The nanobody studied here covers a patch of helical surface and adjoining loops on a PTS EIIB type-3 domain-containing protein from unclassified Chloroflexota. The patch mixes small hydrophobic side chains with polar and charged ones, and takes in a stretch near the C-terminus. All structures and outcomes are computed, so calling a design tighter or weaker reflects a prediction and not a measured affinity.

Target sequence: MGASADSSAALRVIMVCAGGMSSSLVEGHIRQAAEAVGLALDLRSMSVFELERIDFGLAPAVDVILVAPQVRFLRRSVERRTAPAGIAVLSIEPMDFGMADGEAILHKLLTATGRAPAARA

Starting nanobody: QVQLVESGGGLVQAGGSLRLACIASGRTFSIFPMAWFRQAPGKEREFVAAILSRGYLKYYGESVKGRFTISRDNAKNTVYLQMNRLKPEDTAVYFCAAGLRSVGGRADNPANYFWGQGTQVTVSS

Structure prediction before any mutation:
Amino acid sequence: MGASADSSAALRVIMVCAGGMSSSLVEGHIRQAAEAVGLALDLRSMSVFELERIDFGLAPAVDVILVAPQVRFLRRSVERRTAPAGIAVLSIEPMDFGMADGEAILHKLLTATGRAPAARA
Amino acid sequence: QVQLVESGGGLVQAGGSLRLACIASGRTFSIFPMAWFRQAPGKEREFVAAILSRGYLKYYGESVKGRFTISRDNAKNTVYLQMNRLKPEDTAVYFCAAGLRSVGGRADNPANYFWGQGTQVTVSS
């Protein structure tokens, strides 16, 4: 597994959320925006309980954790657990989550990680 | 039905700049990606630039990256292409394109678009 900043490697993202249809729609829209701009994206959604069980010192590399508005009270706890591994933690704005604005959320991801959309030859 | 009207084409000296505009008629403009493609005589259409529906994400062909800027004004149903440091090889008919779907599909795939009529850009040396 690589910790490299190679743009050909997938951006690995966990979205911690409360679940349900809203989370599924947001996840799908983020994936669709990534496809549109040629970004390789490995996005998983999980509950707060699932996230609590991950040992970030031993788990496969994760680049970013997105914190959905419904679980924003966990952000500080998540940051403490992930800081030793250098994992970025970002909040999803309530408006972006409510509108399922995958483009806005992906833009935030790209800005935070320094990634750029890839063009095809 | 979306209608696309390009404007701003013309003759320009190498090194110069030109701004294309495309006005879309239809209330669905703001939920679709928009793009510019170009076609030189005897060549296939080449992807130039795309902008997703909200305007946050932009995607450029390698030959124009750093020189061209795509933007959109959803209140005016208009997409723009600012072309700087123009070269003779930028000479082509430039087509405005509107996405067939509001989400999904590669932005650089011509099959994902409805097309305007085109505007000629000629760059002289």
């Amino acid at each position: 597994m690589g910790a490299s900043a190679d743009s050909s490697a997938a951006l690995r993202v966990i979205m911690v959320c409360a679940g349900g249809m809203s989370s599924s729609l947001v996840e799908g829209h983020i994936r669709q925006a990534a496809e549109a701009v040629g970004l390789a994206l490995d996005l998983r959604s999980m509950s707060v309980f699932e996230l609590e069980r991950i040992d970030f010192g031993l788990a496969p590399a994760v680049d970013v954790i997105l914190v959905a508005p419904q679980v924003r009270f966990l952000r500080r706890s998540v940051e403490r657990r992930t800081a030793p591994a250098g994992i970025a933690v970002l909040s999803i704005e309530p408006m972006d989550f409510g509108m399922a604005d995958g483009e806005a959320i992906l833009h935030k991801l790209l800005t935070a990680t320094g990634r750029a959309p890839a063009a095809r030859a | 039905q979306v209608q696309l009207v390009e404007s701003g084409g013309g003759l320009v000296q190498a090194g110069g700049s030109l701004r294309l505009a495309c006005i879309a008629s239809g209330r669905t403009f703001s939920i679709f990606p928009m793009a510019w493609f170009r076609q030189a005589p005897g060549k296939e259409r080449e992807f130039v630039a795309a902008i997703l529906s909200r305007g946050y994400l932009k995607y450029y062909g390698e030959s124009v990256k750093g020189r061209f800027t795509i933007s959109r004004d959803n209140a005016k149903n208009t997409v723009y292409l600012q072309m700087n440091r123009l070269k003779p090889e930028d000479t082509a008919v430039y087509f405005c394109a509107a996405g067939l779907r509001s989400v999904g599909g590669r932005a650089d795939n011509p099959a994902n678009y409805f097309w305007g009529q085109g505007t000629q850009v000629t760059v002289s040396s």

Residues are numbered sequentially along each chain, not by an antibody scheme. In the starting model, the binder's CDR2 lies across target Val37, Glu103 and His107, while CDR3 reaches target Gln32, Ala36 and Arg120. Each variant is built on and compared with the parent, the best design up to that point.

The first variant, L52K with D108Y, is predicted to bind much more weakly. In the parent, CDR2 Leu52 rests against target Ala36, Val37 and Glu103, and CDR3 Asp108 lies against target Arg120. The variant cannot be placed reliably on the target. Lysine may suit the partly hydrophobic site poorly, and tyrosine removes a negative charge beside an arginine, but the two effects cannot be separated.

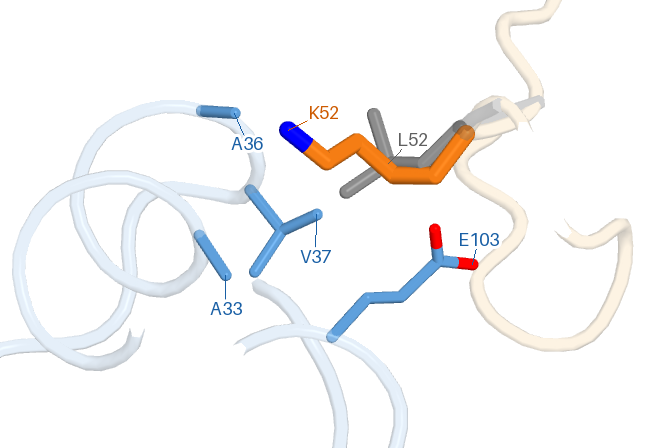
L52K laid onto the parent's pose near target Ala36, Val37 and Glu103, with the old side chain gray, the new one orange and target residues blue. Dashes in these pictures mark polar contacts in a single prediction; only those that persist from model to model count as bonds in the text.

With R106K alone, predicted binding is reduced. CDR3 Arg106 packs against target Arg120 despite their like charges, and lysine leaves the binding mode uncertain. Since the charge is retained, the flat guanidinium group probably matters: it can stack against another arginine, which lysine does less well.

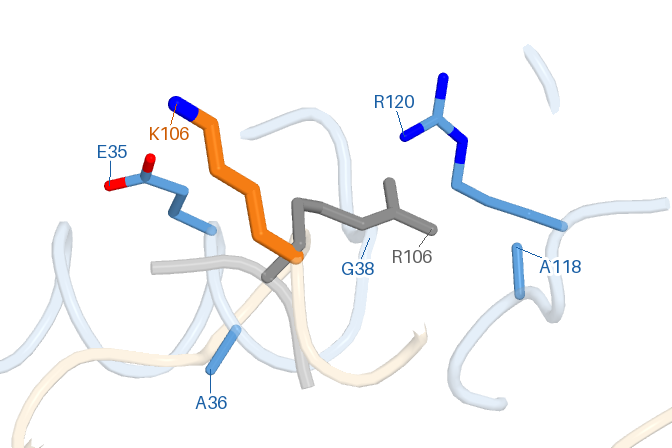
R106K overlaid on the parent's pose, with target Glu35, Ala36, Ala118 and Arg120.

G105L with D108F comes out far behind in the prediction. CDR3 Gly105 only grazes target Glu35 and Ala36, and Asp108 meets target Arg120. No dependable complex emerges with the two hydrophobic replacements. The loop may need glycine's flexibility, aspartate's charge, or both.

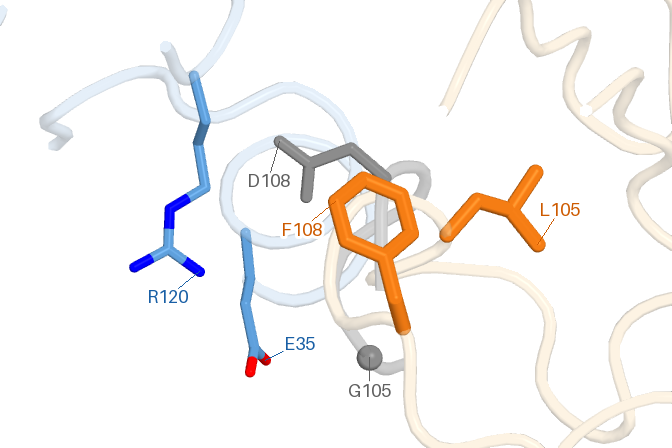
G105L and D108F superimposed on the parent's pose, beside target Glu35 and Arg120.

The pairing of L52K and S53H is predicted to be severely damaging. Leu52 loses its nonpolar side chain beside target Val37, while Ser53, whose backbone hydrogen-bonds to target Glu103, gains a bulky ring. The variant's position is unresolved, and either change could disturb this part of CDR2.

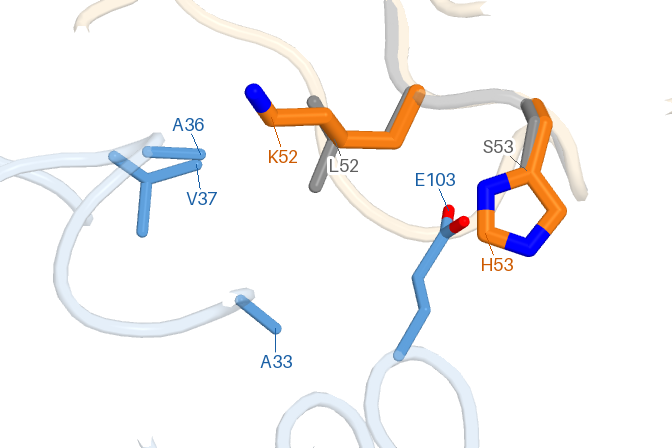
L52K and S53H laid onto the parent's pose, with target Ala33, Ala36, Val37 and Glu103.

K58I is predicted to be deleterious, and the model loses a well-defined binding mode. CDR2 Lys58 makes only glancing contact with target Pro117, so its contacts do not explain the result.

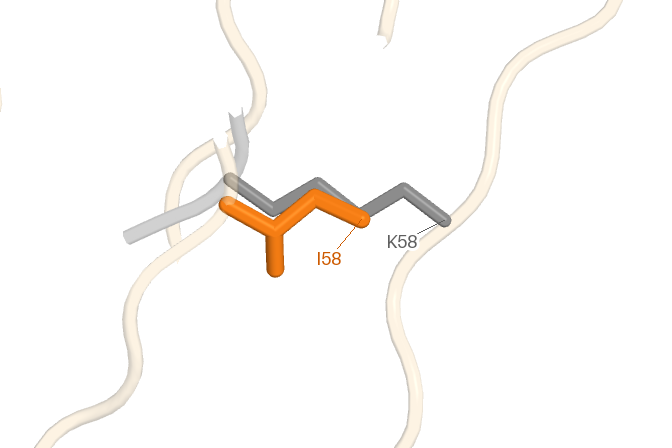
K58I, with no target residue close enough to be drawn.

For G105W with D108Q, predicted binding is sharply reduced, and no trustworthy placement is found. Tryptophan adds a large ring where Gly105 skirts target Glu35 and Ala36. Glutamine keeps position 108 polar but removes its charge beside target Arg120. Crowding and lost attraction are both plausible causes.

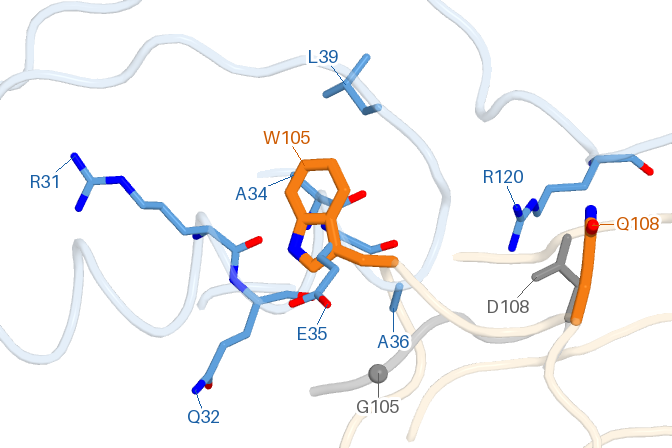
G105W and D108Q overlaid on the parent's pose, near target Gln32, Glu35, Ala36 and Arg120.

The Y59M variant is predicted to bind much more tightly and becomes the parent. CDR2 Tyr59 packed against target Val37, Pro117, Ala118 and Ala119 and hydrogen-bonded to the backbone of both alanines. Methionine gives up those bonds but still packs against Val37, Ala118 and Ala119. Meanwhile, the binder's framework Phe47 gains contact with target Ala119, and its Arg106 forms a hydrogen bond to the backbone of target Ala118. A slimmer, flexible side chain probably lets the target's C-terminal stretch settle better against the nanobody, outweighing the lost bonds.

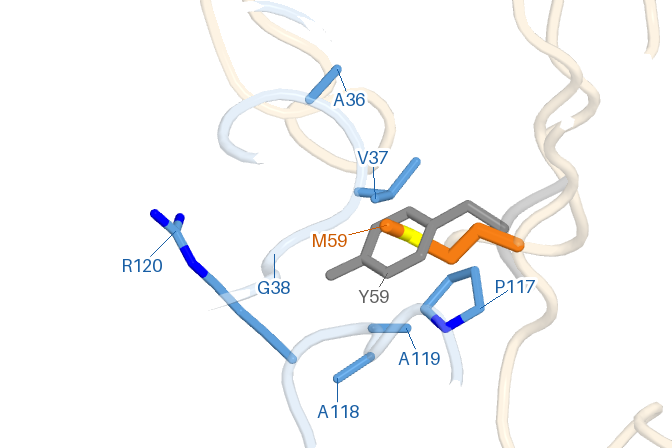
Y59M with target Val37, Pro117, Ala118, Ala119 and Arg120.

Together, G55P, L57N, G105D and D108M are predicted to be highly deleterious. The backbones of CDR2 Gly55 and Leu57 hydrogen-bond to target Glu103, and Leu57 also packs against target Val37, Leu106 and His107. Proline cannot donate a backbone hydrogen bond, and asparagine is a polar substitute at a largely hydrophobic site. In CDR3, G105D puts an acid near target Glu35, and D108M replaces a residue now bonded to the backbone of target Arg120. The complex is too uncertain to show which liability dominates.

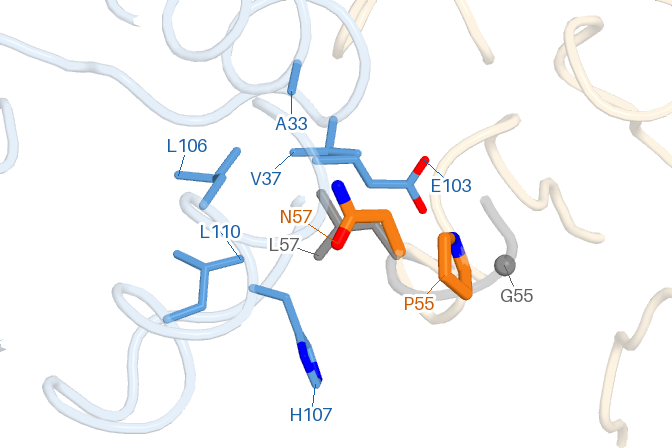
L57N and G55P superimposed on the parent's pose, with target Val37, Glu103, Leu106, His107 and Leu110.

R54S with K58I comes out behind in the prediction. CDR2 Arg54 formed a salt bridge with target Asp101, which serine cannot make. Ser54 and the binder's Ser53 gain hydrogen bonds to target Glu103, but the backbone bonds from Gly55 and Tyr56 to that glutamate disappear, as does Leu52's contact with target Ala36. Position 58 still just brushes target Pro117. The lost salt bridge may contribute, although K58I was already unfavorable alone in the earlier parent.

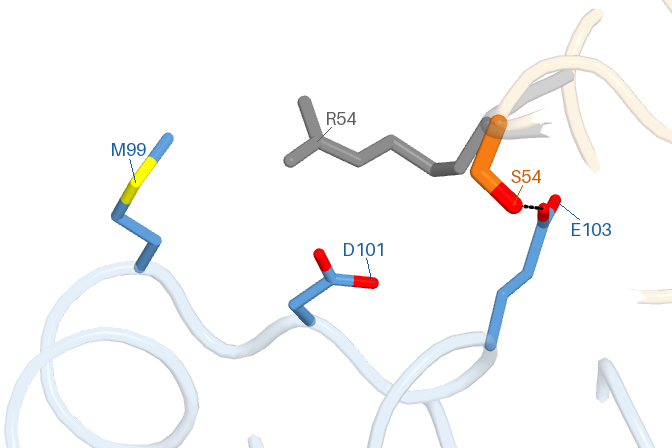
R54S beside target Met99, Asp101 and Glu103.

Y56L with L57I is predicted to be beneficial, and both changes are carried forward. Leu56 keeps the tyrosine's packing against target Glu103, Ala104 and His107, and its backbone now hydrogen-bonds to His107 as well as Glu103. Ile57 preserves the leucine's contacts and also reaches target Leu110. The binder's Leu52 loses contact with target Ala36. The aliphatic pair appears to fit the helix better, though neither change can be credited separately.

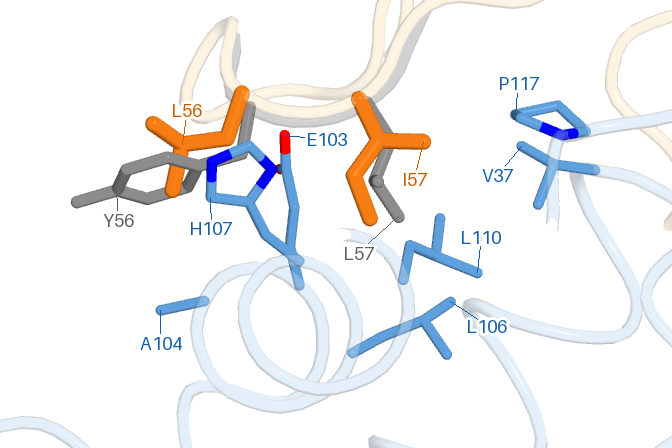
Y56L and L57I against target Val37, Glu103, Ala104, Leu106, His107 and Leu110.

Predicted binding is improved by R54K, G99R, V103Q and G104S, which all pass into the next parent. Lys54 maintains the salt bridge to target Asp101 and the backbone bond to target Glu103. In CDR3, Gln103 gives up the valine's packing on target Gln32, while Ser104 makes a hydrogen bond to Gln32 that glycine did not. Position 99 has no persistent target contact before or after. The binder's CDR1 Phe32 now packs against target Gln32 and Ala33, and Leu52 also reaches Ala33. Closer engagement of this helix may explain the gain, which belongs to the set as a whole.

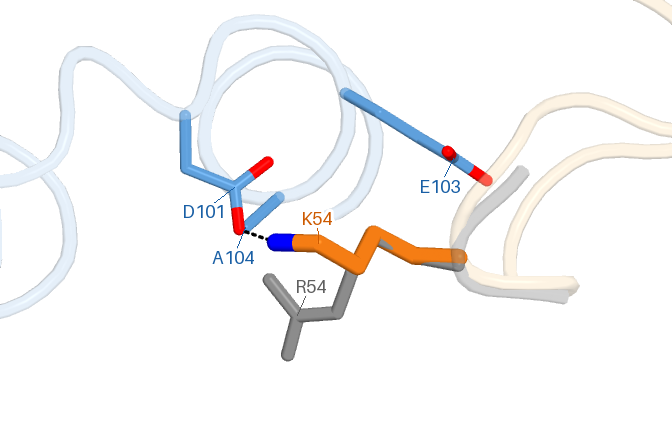
R54K with target Asp101, Glu103 and Ala104.

A variant carrying L52R, L56I, R101I and D108I is predicted to bind far more weakly. In the parent, CDR3 Arg101 packs against target Gln32 and hydrogen-bonds to it through both backbone and side chain. Isoleucine cannot supply the side-chain bond, and at position 108 it likewise removes a polar group near target Arg120. In CDR2, arginine brings bulk and charge beside target Ala33 and Val37, while Ile56 alters the shape presented to target His107. With no reliable complex, the individual costs remain unknown.

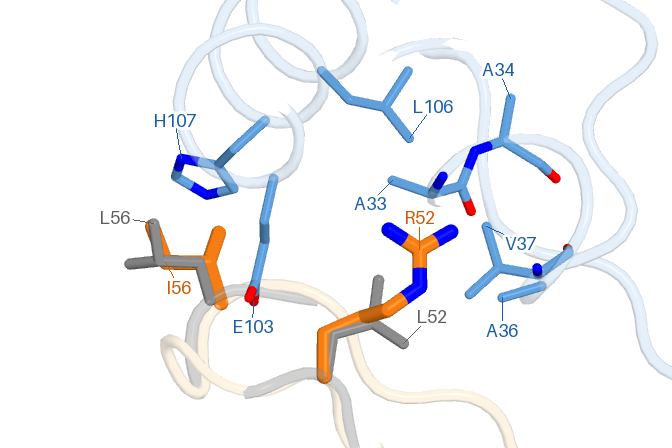
L52R and L56I laid onto the parent's pose, with target Ala33, Val37, Glu103 and His107.

The combination S53K, L56E, R101K and D108Y falls far behind in the prediction, with no settled orientation on the target. Glu56 would sit near target Glu103, where repulsion is plausible, and Lys53 adds a long side chain to the turn that binds that glutamate. The CDR3 changes replace the binder's partners for target Gln32 and Arg120, so several regions are altered at once.

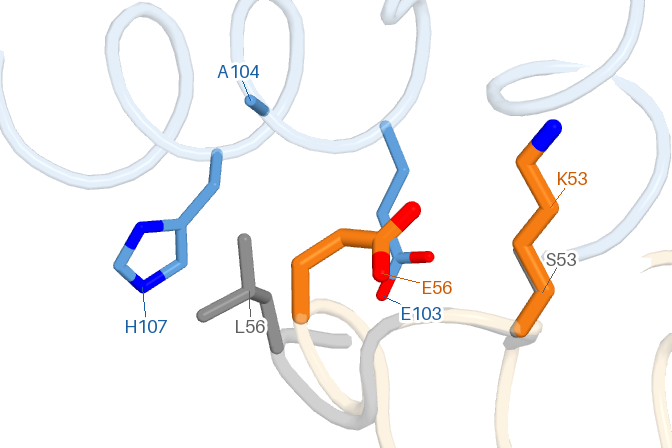
L56E and S53K overlaid on the parent's pose, near target Glu103, Ala104 and His107.

L56Y with I57V is predicted to be damaging. Both positions retain their target partners, including Leu110 for Val57. The losses appear elsewhere: the binder's Phe32 no longer packs against target Gln32 and Ala33, and its Arg101 loses the side-chain bond to Gln32. A larger residue at 56 and a smaller one at 57 may shift the nanobody slightly, loosening contacts some distance away.

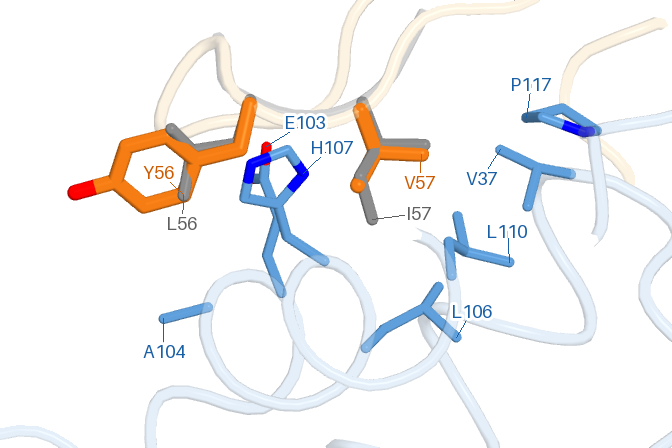
L56Y and I57V with target Val37, Glu103, Ala104, Leu106, His107 and Leu110.

With K54S, L56Y, M59Y and R101Y, predicted binding is greatly reduced. Ser54 cannot form the salt bridge to target Asp101, and Tyr101 replaces the arginine bonded to target Gln32. Aromatic rings return at position 56, beside target His107, and at 59, where methionine packs against target Val37 and Pro117 through Ala119. The variant's placement is doubtful. The outcome agrees with the earlier preference for Met59 but does not test it independently.

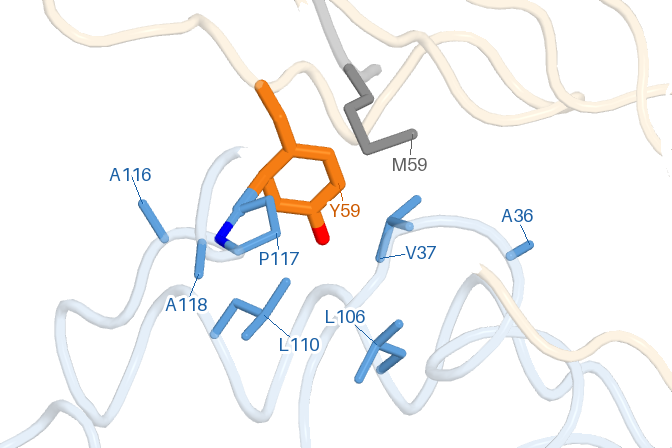
M59Y among target Val37, Leu110, Pro117 and Ala118.

L52T, R101Q, R106Y and D108E are jointly predicted to be strongly deleterious. Thr52 hydrogen-bonds to target Glu103 but abandons the leucine's packing on target Ala33 and Val37. Gln101 fails to keep the arginine's hold on target Gln32. Tyr106 still lies against target Arg120 but trades a bond to the target's Ala118 backbone for one to its Gly2 backbone. Glu108 keeps the bond to the Arg120 backbone and adds packing there and on target Ala119. The binder also loses its Phe32 contacts and the backbone bond from Ile57 to Glu103. The new interactions apparently do not compensate for a looser grip on the helices.

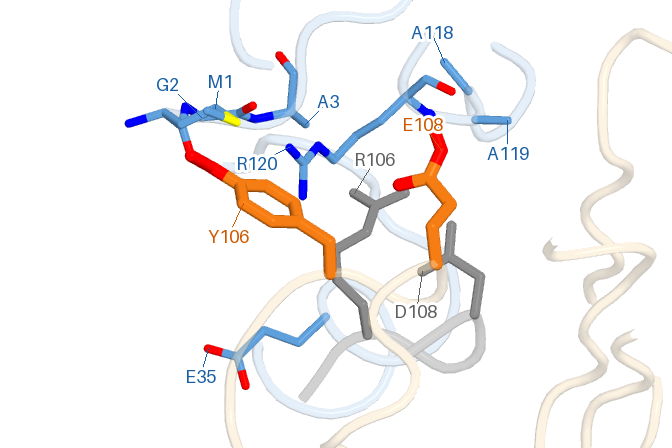
R106Y and D108E with target Gly2, Ala118, Ala119 and Arg120.

The L52V and I57T variant is predicted to bind much more weakly and yields no convincing complex. Leu52 and Ile57 both contact target Val37, with Leu52 also covering target Ala33 and Ile57 reaching target Leu106 and Leu110. Valine shortens one side chain, and threonine makes the other smaller and polar, probably leaving this hydrophobic surface poorly covered.

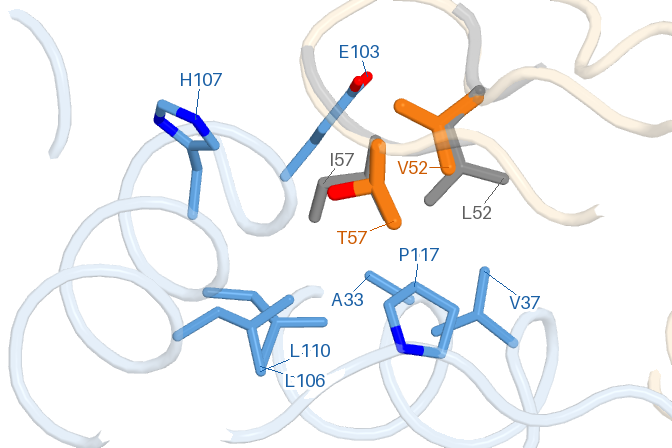
L52V and I57T superimposed on the parent's pose, with target Ala33, Val37, Leu106 and Leu110.

F32Y, L52E, S53K and L56T together come out far behind in the prediction. Tyrosine adds a hydroxyl to the ring that packs on target Gln32 and Ala33. Glu52 brings an acid near target Val37 and Glu103, Lys53 enlarges the CDR2 turn, and Thr56 offers less nonpolar surface to target Ala104 and His107. The binding mode is undetermined, so added polarity is only a possible explanation.

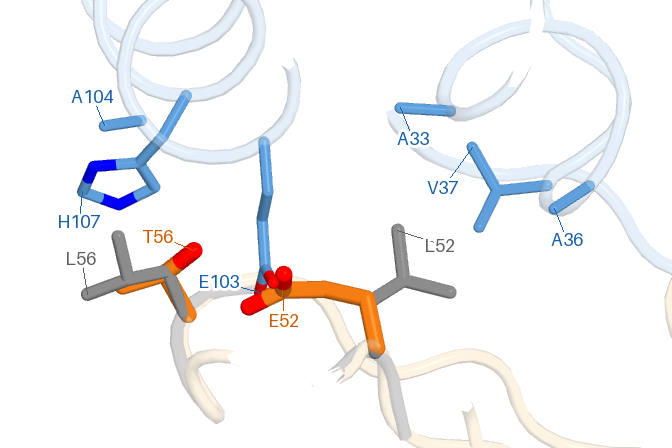
L52E and L56T laid onto the parent's pose, with target Ala33, Val37, Glu103, Ala104 and His107.

The best design overall carries R54K, Y56L, L57I, Y59M, G99R, V103Q and G104S. It is predicted to bind much more tightly than the starting nanobody, and its interface is modelled with confidence.

Final nanobody: QVQLVESGGGLVQAGGSLRLACIASGRTFSIFPMAWFRQAPGKEREFVAAILSKGLIKMYGESVKGRFTISRDNAKNTVYLQMNRLKPEDTAVYFCAARLRSQSGRADNPANYFWGQGTQVTVSS

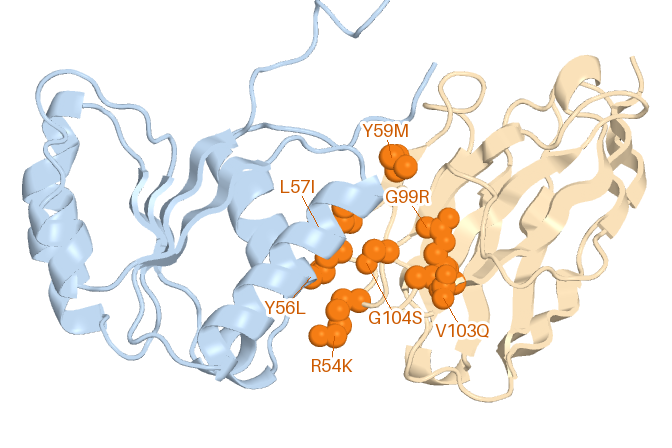
The whole final complex, with the target pale blue, the binder pale orange and side chains that differ from the start shown as orange spheres.

The predictions favor a binder whose CDR2 backbone, from positions 53 to 57, hydrogen-bonds to target Glu103, with a positive side chain at 54 facing target Asp101. Around this anchor they favor aliphatic residues: Leu52 against target Ala33 and Val37, and Leu56 and Ile57 along the helix bearing target His107 and Leu110. The clearest single preference is methionine over tyrosine at binder position 59, beside the target's C-terminal stretch. In the best model, the binder's Phe32, Arg101 and Ser104 engage target Gln32, its Ala107 backbone bonds to target Ala36, and its Arg106 and Asp108 hold the target backbone at Ala118 and Arg120.

The predictions argue against R106K and K58I, each unfavorable alone. They also discourage charged or smaller residues at binder position 52, polar ones at 56 and 57, bulk at 53, and replacement of Arg101, Gly105 or Asp108, although these changes were tested only in combination.